Q: The target is a Tir chaperone protein (CesT) family protein from Comamonadaceae.

Target sequence: MRQLEQVLAEFGRDIGLQGLEPGASGDVQLRLASGALLGASMQGEEVVLHYAEPVQFDTARLVFKGMQRVAQSETAADPVQIGWRQTAQGEWLVAGTRLPLERLNAREVHRLGGHLQTWLAQLR

Starting nanobody, numbered sequentially: QVQLVESGGGLVQTGGSLRLSCAASGRTSSTNAMGWFRQAPGKEREFVSSINWILGRTFYANSVKGRFTISRDNAKNTVYLQMNSLKAEDTAVYYCAASDFLPPKGLRPEDVAYWGQGTQVTVSS

A: All structures and outcomes here are computed predictions, plausible but not confirmed by measurement.

Q: What does I54V+K105R do to the nanobody?

A: It ranks better and becomes the running best. In CDR2, valine rests on the target's W84 as isoleucine did. In CDR3, arginine keeps the salt bridge to target E74 and also reaches A71, which may explain the gain.

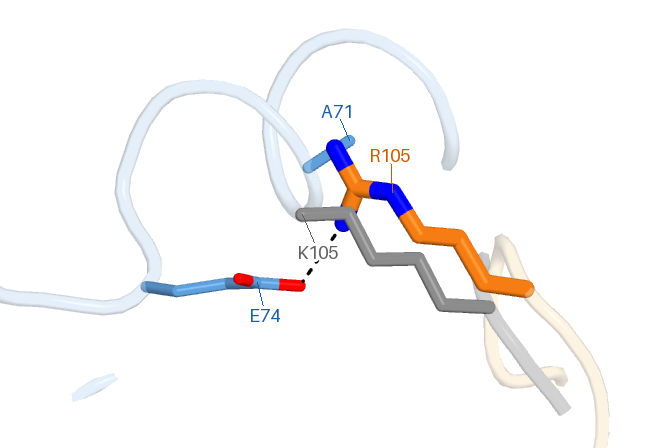
K105R near target A71 and E74, with the old side chain gray, the new orange and target residues blue. Here and below, any dashes link polar atoms that lie close in one sampled model; the discussion ignores those that don't recur across predictions.

Q: And S30I+N52Y+L102R+P103A?

A: The modelled interface deteriorates sharply, leaving no reliable placement. Binder L102 had lain against target M67 and G83, its backbone hydrogen-bonded to I82. Burying a charge there could be costly, though the other edits may contribute.

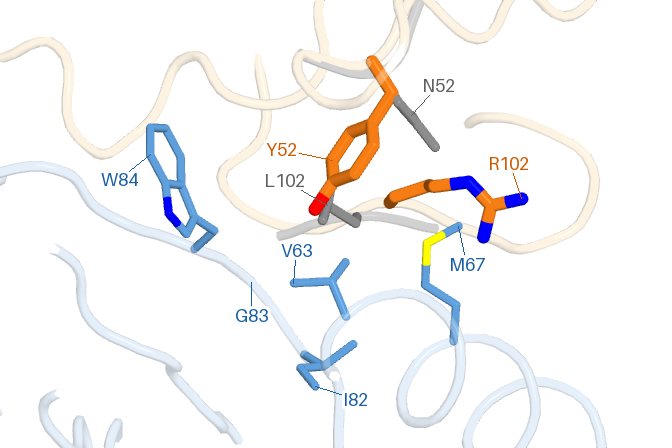
L102R and N52Y, overlaid on the earlier pose, with target M67, I82 and G83.

Q: What about V54P+R57Y+F101I+D111W?

A: This ranks far worse and cannot be placed confidently. It removes binder F101's ring from target V48, Q81, I82 and G96, and binder D111's charge from beside target R98. Either loss could matter.

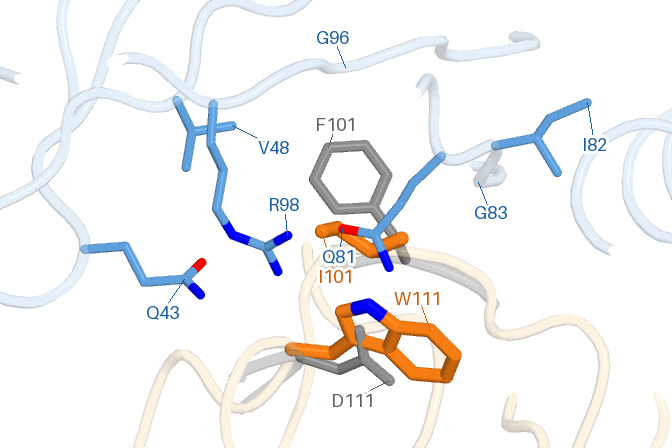
F101I and D111W, overlaid on the earlier pose, with target V48, Q81 and R98.

Q: How does S30T+F101W fare?

A: Worse, with an uncertain pose. In CDR1, S30 had hydrogen-bonded to target S25 and leaned on R85, while binder F101 covered the target's strands. Both edits add bulk, but the contacts do not establish a cause.

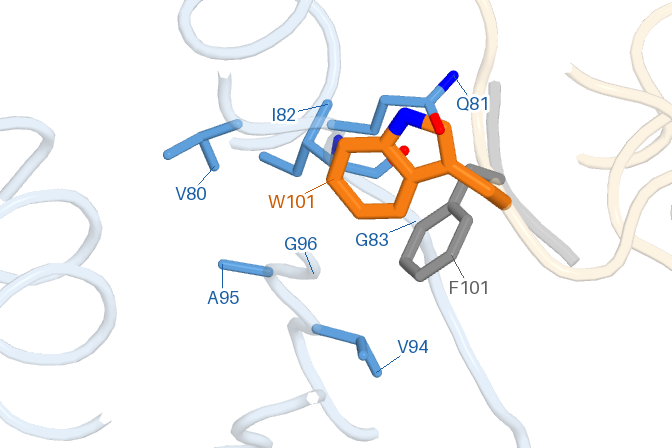
F101W, overlaid on the earlier pose, with target Q81, I82 and G96.

Q: And S30T+R57L?

A: It ranks far worse, without a dependable pose. Threonine retains a hydroxyl, and binder R57 only grazed target F64 and M67, so the old contacts explain little.

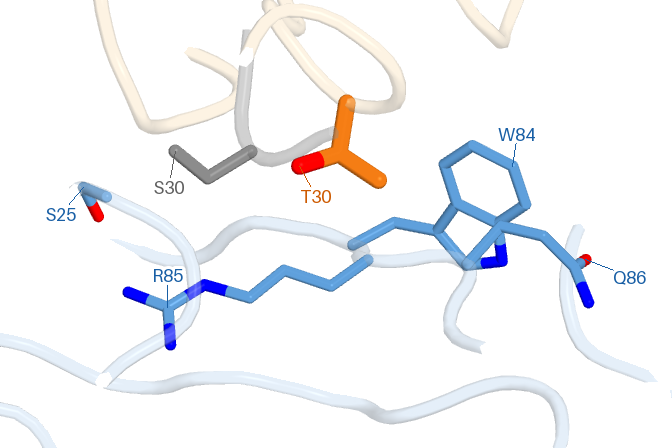
S30T, overlaid on the earlier pose, with target S25 and R85.

Q: What comes of R27H+N52T+F101W?

A: The modelled interface improves, and all three edits carry forward. Binder W101 leaves target V48 but spreads onto G83, V94 and A95; glycines plausibly leave room for a broad ring. Binder H27 and T52 only brush the target. Since F101W ranked worse alongside S30T, its value seems to depend on context.

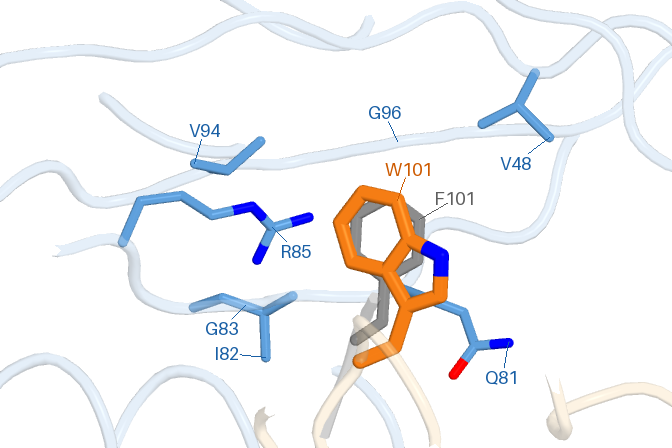
F101W with target V48, G83, V94 and G96.

Q: What about L55D+R105E?

A: The variant ranks far worse, its placement unresolved. Binder L55 had nestled against the target's helical A60, V63 and F64, an unlikely home for aspartate. Glutamate at 105 would probably repel target E74, the former salt-bridge partner.

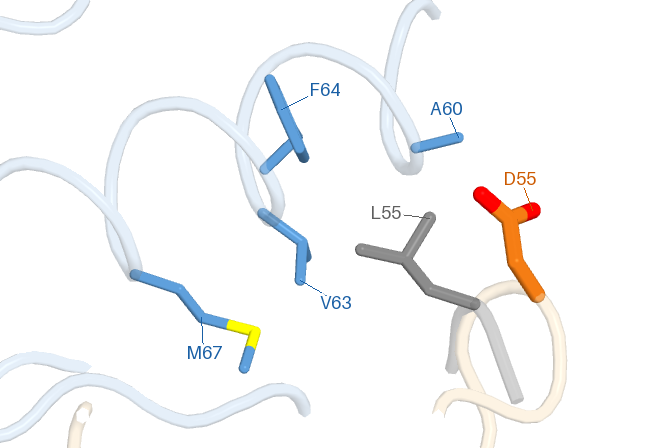
L55D, overlaid on the earlier pose, with target A60, V63 and F64.

Q: And R57L+P103L?

A: This ranks better and is the new running best. Both leucines merely skim the target, so the benefit may be indirect: binder L102 gains contact with target V63, binder P104 meets target M67, and binder R108 no longer sits near the like charge of target R98.

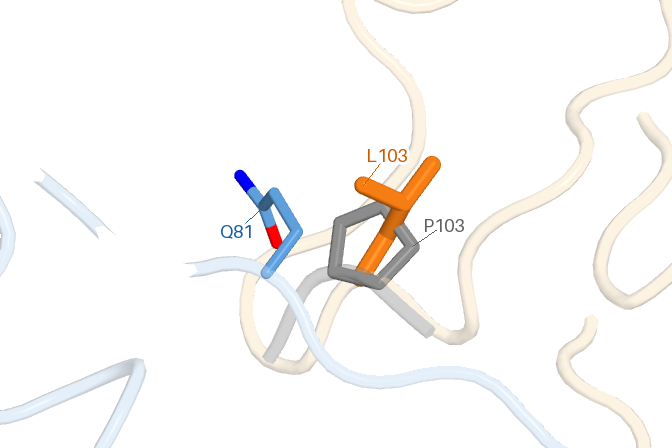
P103L with target Q81.

Q: How about D100N+W101Y?

A: The modelled interface deteriorates greatly, and no clear pose emerges. Binder D100 bonded to target R85 through its backbone, which asparagine could also do. Suspicion therefore falls on tyrosine, which may cover the strands less well than tryptophan.

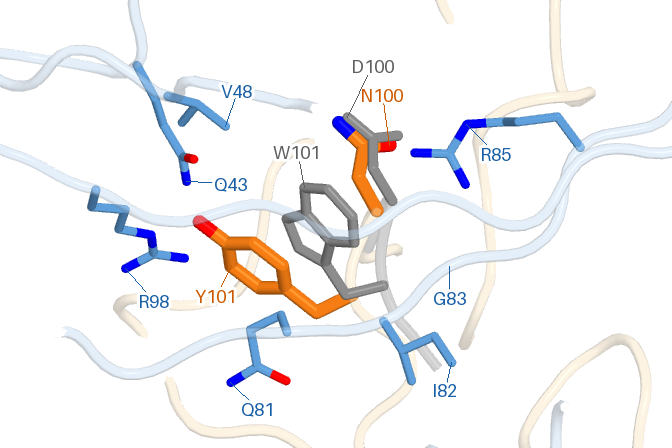
W101Y and D100N, overlaid on the earlier pose, with target Q81, G83 and R85.

Q: What does W53F+V54I+W101F+P104G give?

A: A far worse ranking, with no trustworthy placement. The ring at binder 101 shrinks, and P104 no longer offers a rigid, nonpolar surface to target M67, V70 and A71. Glycine may also loosen CDR3.

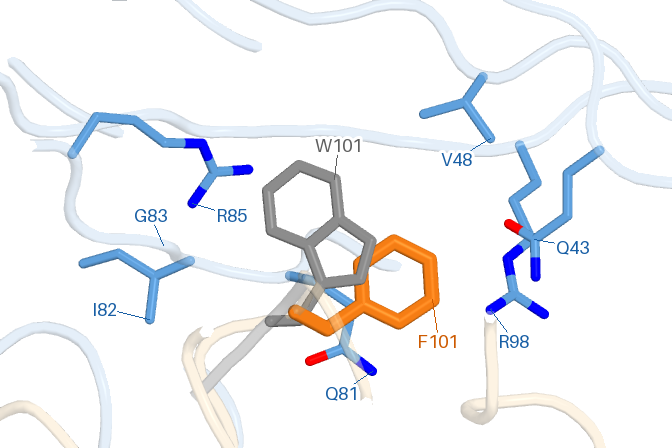
W101F, overlaid on the earlier pose, with target V48, Q81 and I82.

Q: And S29Y+L55P+R108S+D111G?

A: It ranks far worse. Proline at binder 55 gives up target A60, V63 and F64 for a glancing touch on M67, and glycine at 111 forfeits the salt bridge to target R98. Both losses plausibly hurt.

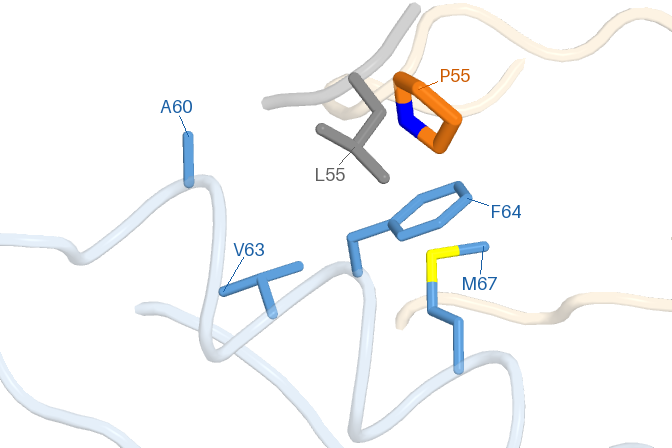
L55P with target A60, V63, F64 and M67.

Q: What about L55F+L103I+D111F+Y114R?

A: The modelled interface deteriorates markedly. Binder F55 keeps target A60 and F64 but misses V63, perhaps because a flat ring fits less snugly than branched leucine. Binder F111 lies against target Q81 and R98 but cannot form the salt bridge.

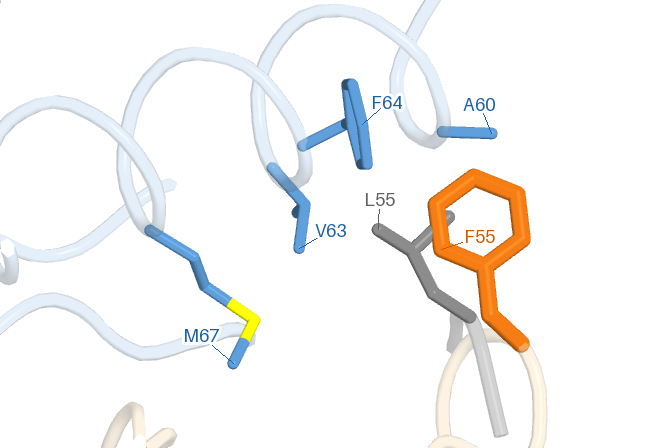
L55F with target A60, V63 and F64.

Q: How does T52N+L57R+W101Y+R105K fare?

A: Far worse, and its pose is doubtful. Three edits restore starting residues, including lysine where binder R105 had hydrogen-bonded to the backbone of target A71. Tyrosine again replaces the broad W101, a possible cause that is not isolated here.

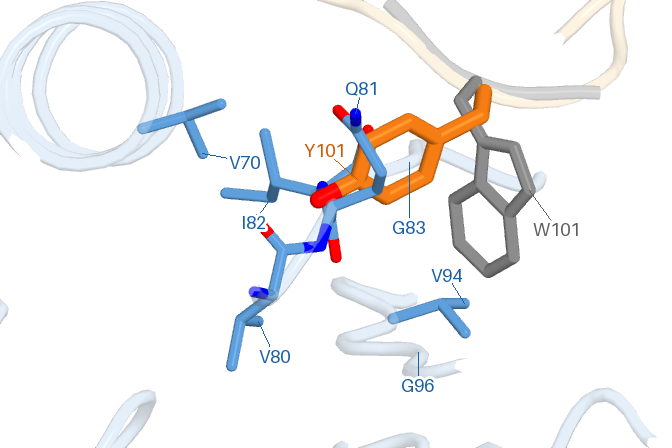
W101Y, overlaid on the earlier pose, with target Q81, G83 and V94.

Q: And P104R+E110K?

A: This ranks far worse, with no settled placement. Arginine brings charge to where proline met the target's nonpolar M67, V70 and A71. Binder E110 had a backbone hydrogen bond to target R98, which lysine might repel.

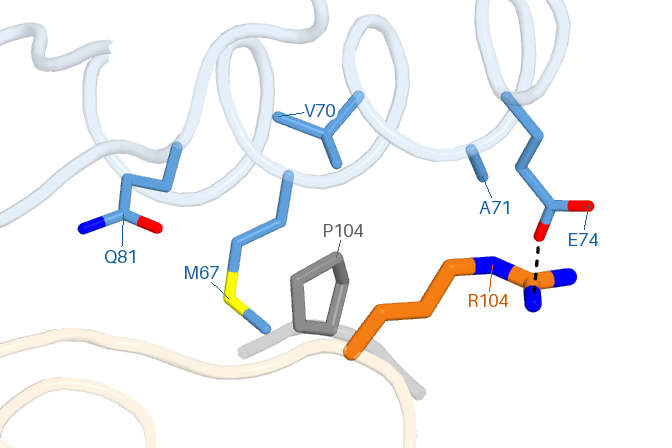
P104R with target M67, V70 and A71.

Q: What does L55D+E110L do?

A: The modelled interface deteriorates substantially. Binder L110 preserves the backbone bond to target R98, but D55 abandons the target's A60, V63 and F64, and binder V54 also loses target V63. Lost hydrophobic contact is the likelier cause.

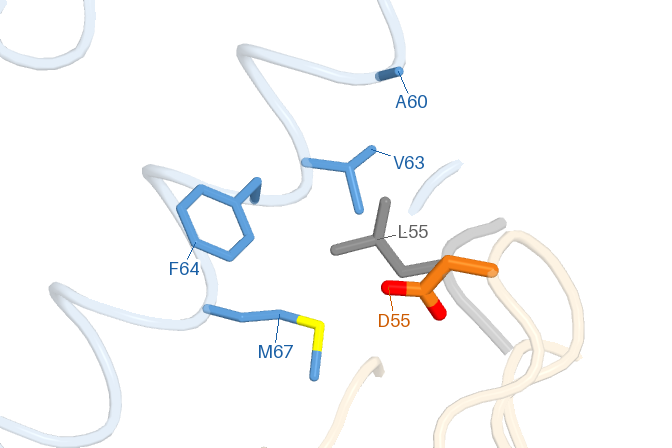
L55D with target A60, V63, F64 and M67.

Q: What about S30T+D100N+L103M+R105H?

A: It ranks better, and all four edits join the running best. Binder T30 hydrogen-bonds to target S25, while N100 and M103 keep their predecessors' contacts. Binder H105 hydrogen-bonds to target E74, whose salt bridge passes to binder R108. Binder W101 gains a hydrogen bond to target Q81, although binder D111 loses its bridge to target R98. The rearranged polar network may be what helps.

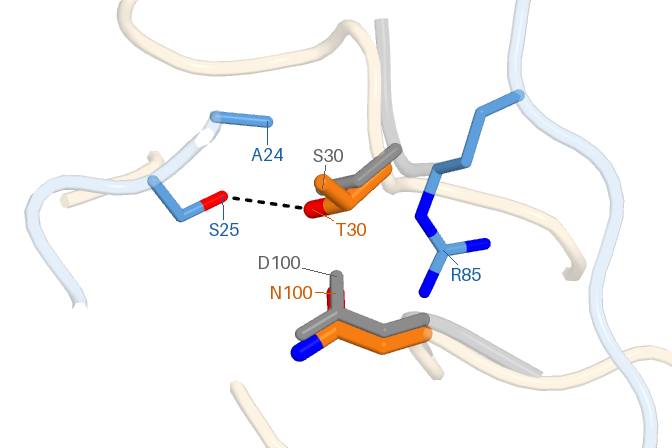
S30T and D100N with target A24, S25 and R85.

Q: And L55F+R108S?

A: The ranking is far worse, and the pose unreliable. Serine cannot supply the salt bridge to target E74, and phenylalanine may again fit awkwardly against target A60, V63 and F64.

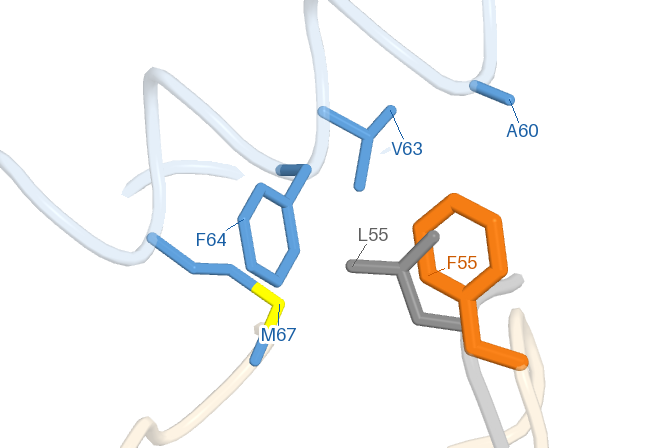
L55F, overlaid on the earlier pose, with target A60, V63 and F64.

Q: What follows from N100D+H105R?

A: It ranks worse. Binder R105 contacts target A71 instead of E74, W101 loses its hydrogen bond to target Q81, and binder L55 and L102 shed some helix contact, though binder D111 regains its salt bridge. This suggests N100, H105 or both help in this setting.

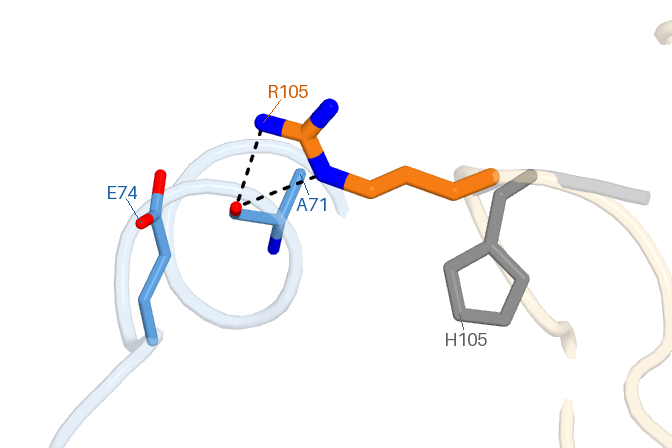
H105R with target A71 and E74.

Q: Which design is best overall?

A: The one carrying R27H+S30T+N52T+I54V+R57L+D100N+F101W+P103M+K105H. It ranks far better than the start, and its predicted interface is moderately confident.

Final sequence: QVQLVESGGGLVQTGGSLRLSCAASGHTSTTNAMGWFRQAPGKEREFVSSITWVLGLTFYANSVKGRFTISRDNAKNTVYLQMNSLKAEDTAVYYCAASNWLMPHGLRPEDVAYWGQGTQVTVSS

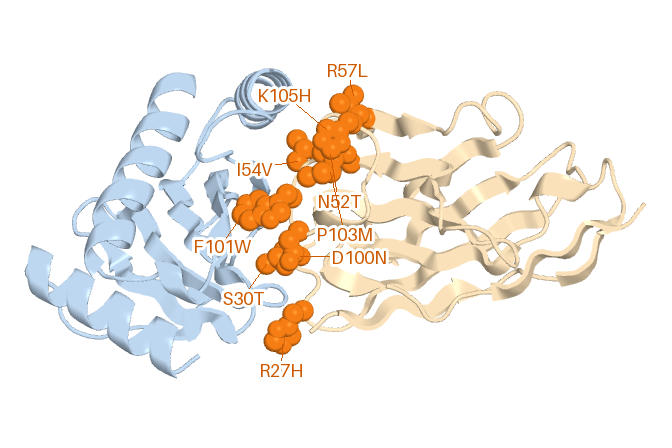
The final complex, target pale blue and binder pale orange, with side chains that differ from the start as orange spheres.

Q: What does this target want from a binder?

A: The predictions favor a hydrophobic core. In CDR3, that means a broad tryptophan at 101 over target Q81 to G83 and V94 to G96, leucine at 102 with its backbone paired to target I82, and proline at 104 against target M67, V70 and A71. In CDR2, V54 meets target V63 and W84, and L55 covers target A60, V63 and F64.

Around this core, they favor polar partners: binder T30 and N32 for target S25, W84 and R85, and binder H105 and R108 for target E74. Binder N100 and E110 add backbone bonds to target R85 and R98.

They disfavor charge at binder 55, 102 or 104, proline or phenylalanine at 55, shrinking W101, an acid facing target E74, and replacing binder D111. Every variant combines edits, so these preferences are inferences, and an edit that ranks worse in one combination can rank better in another.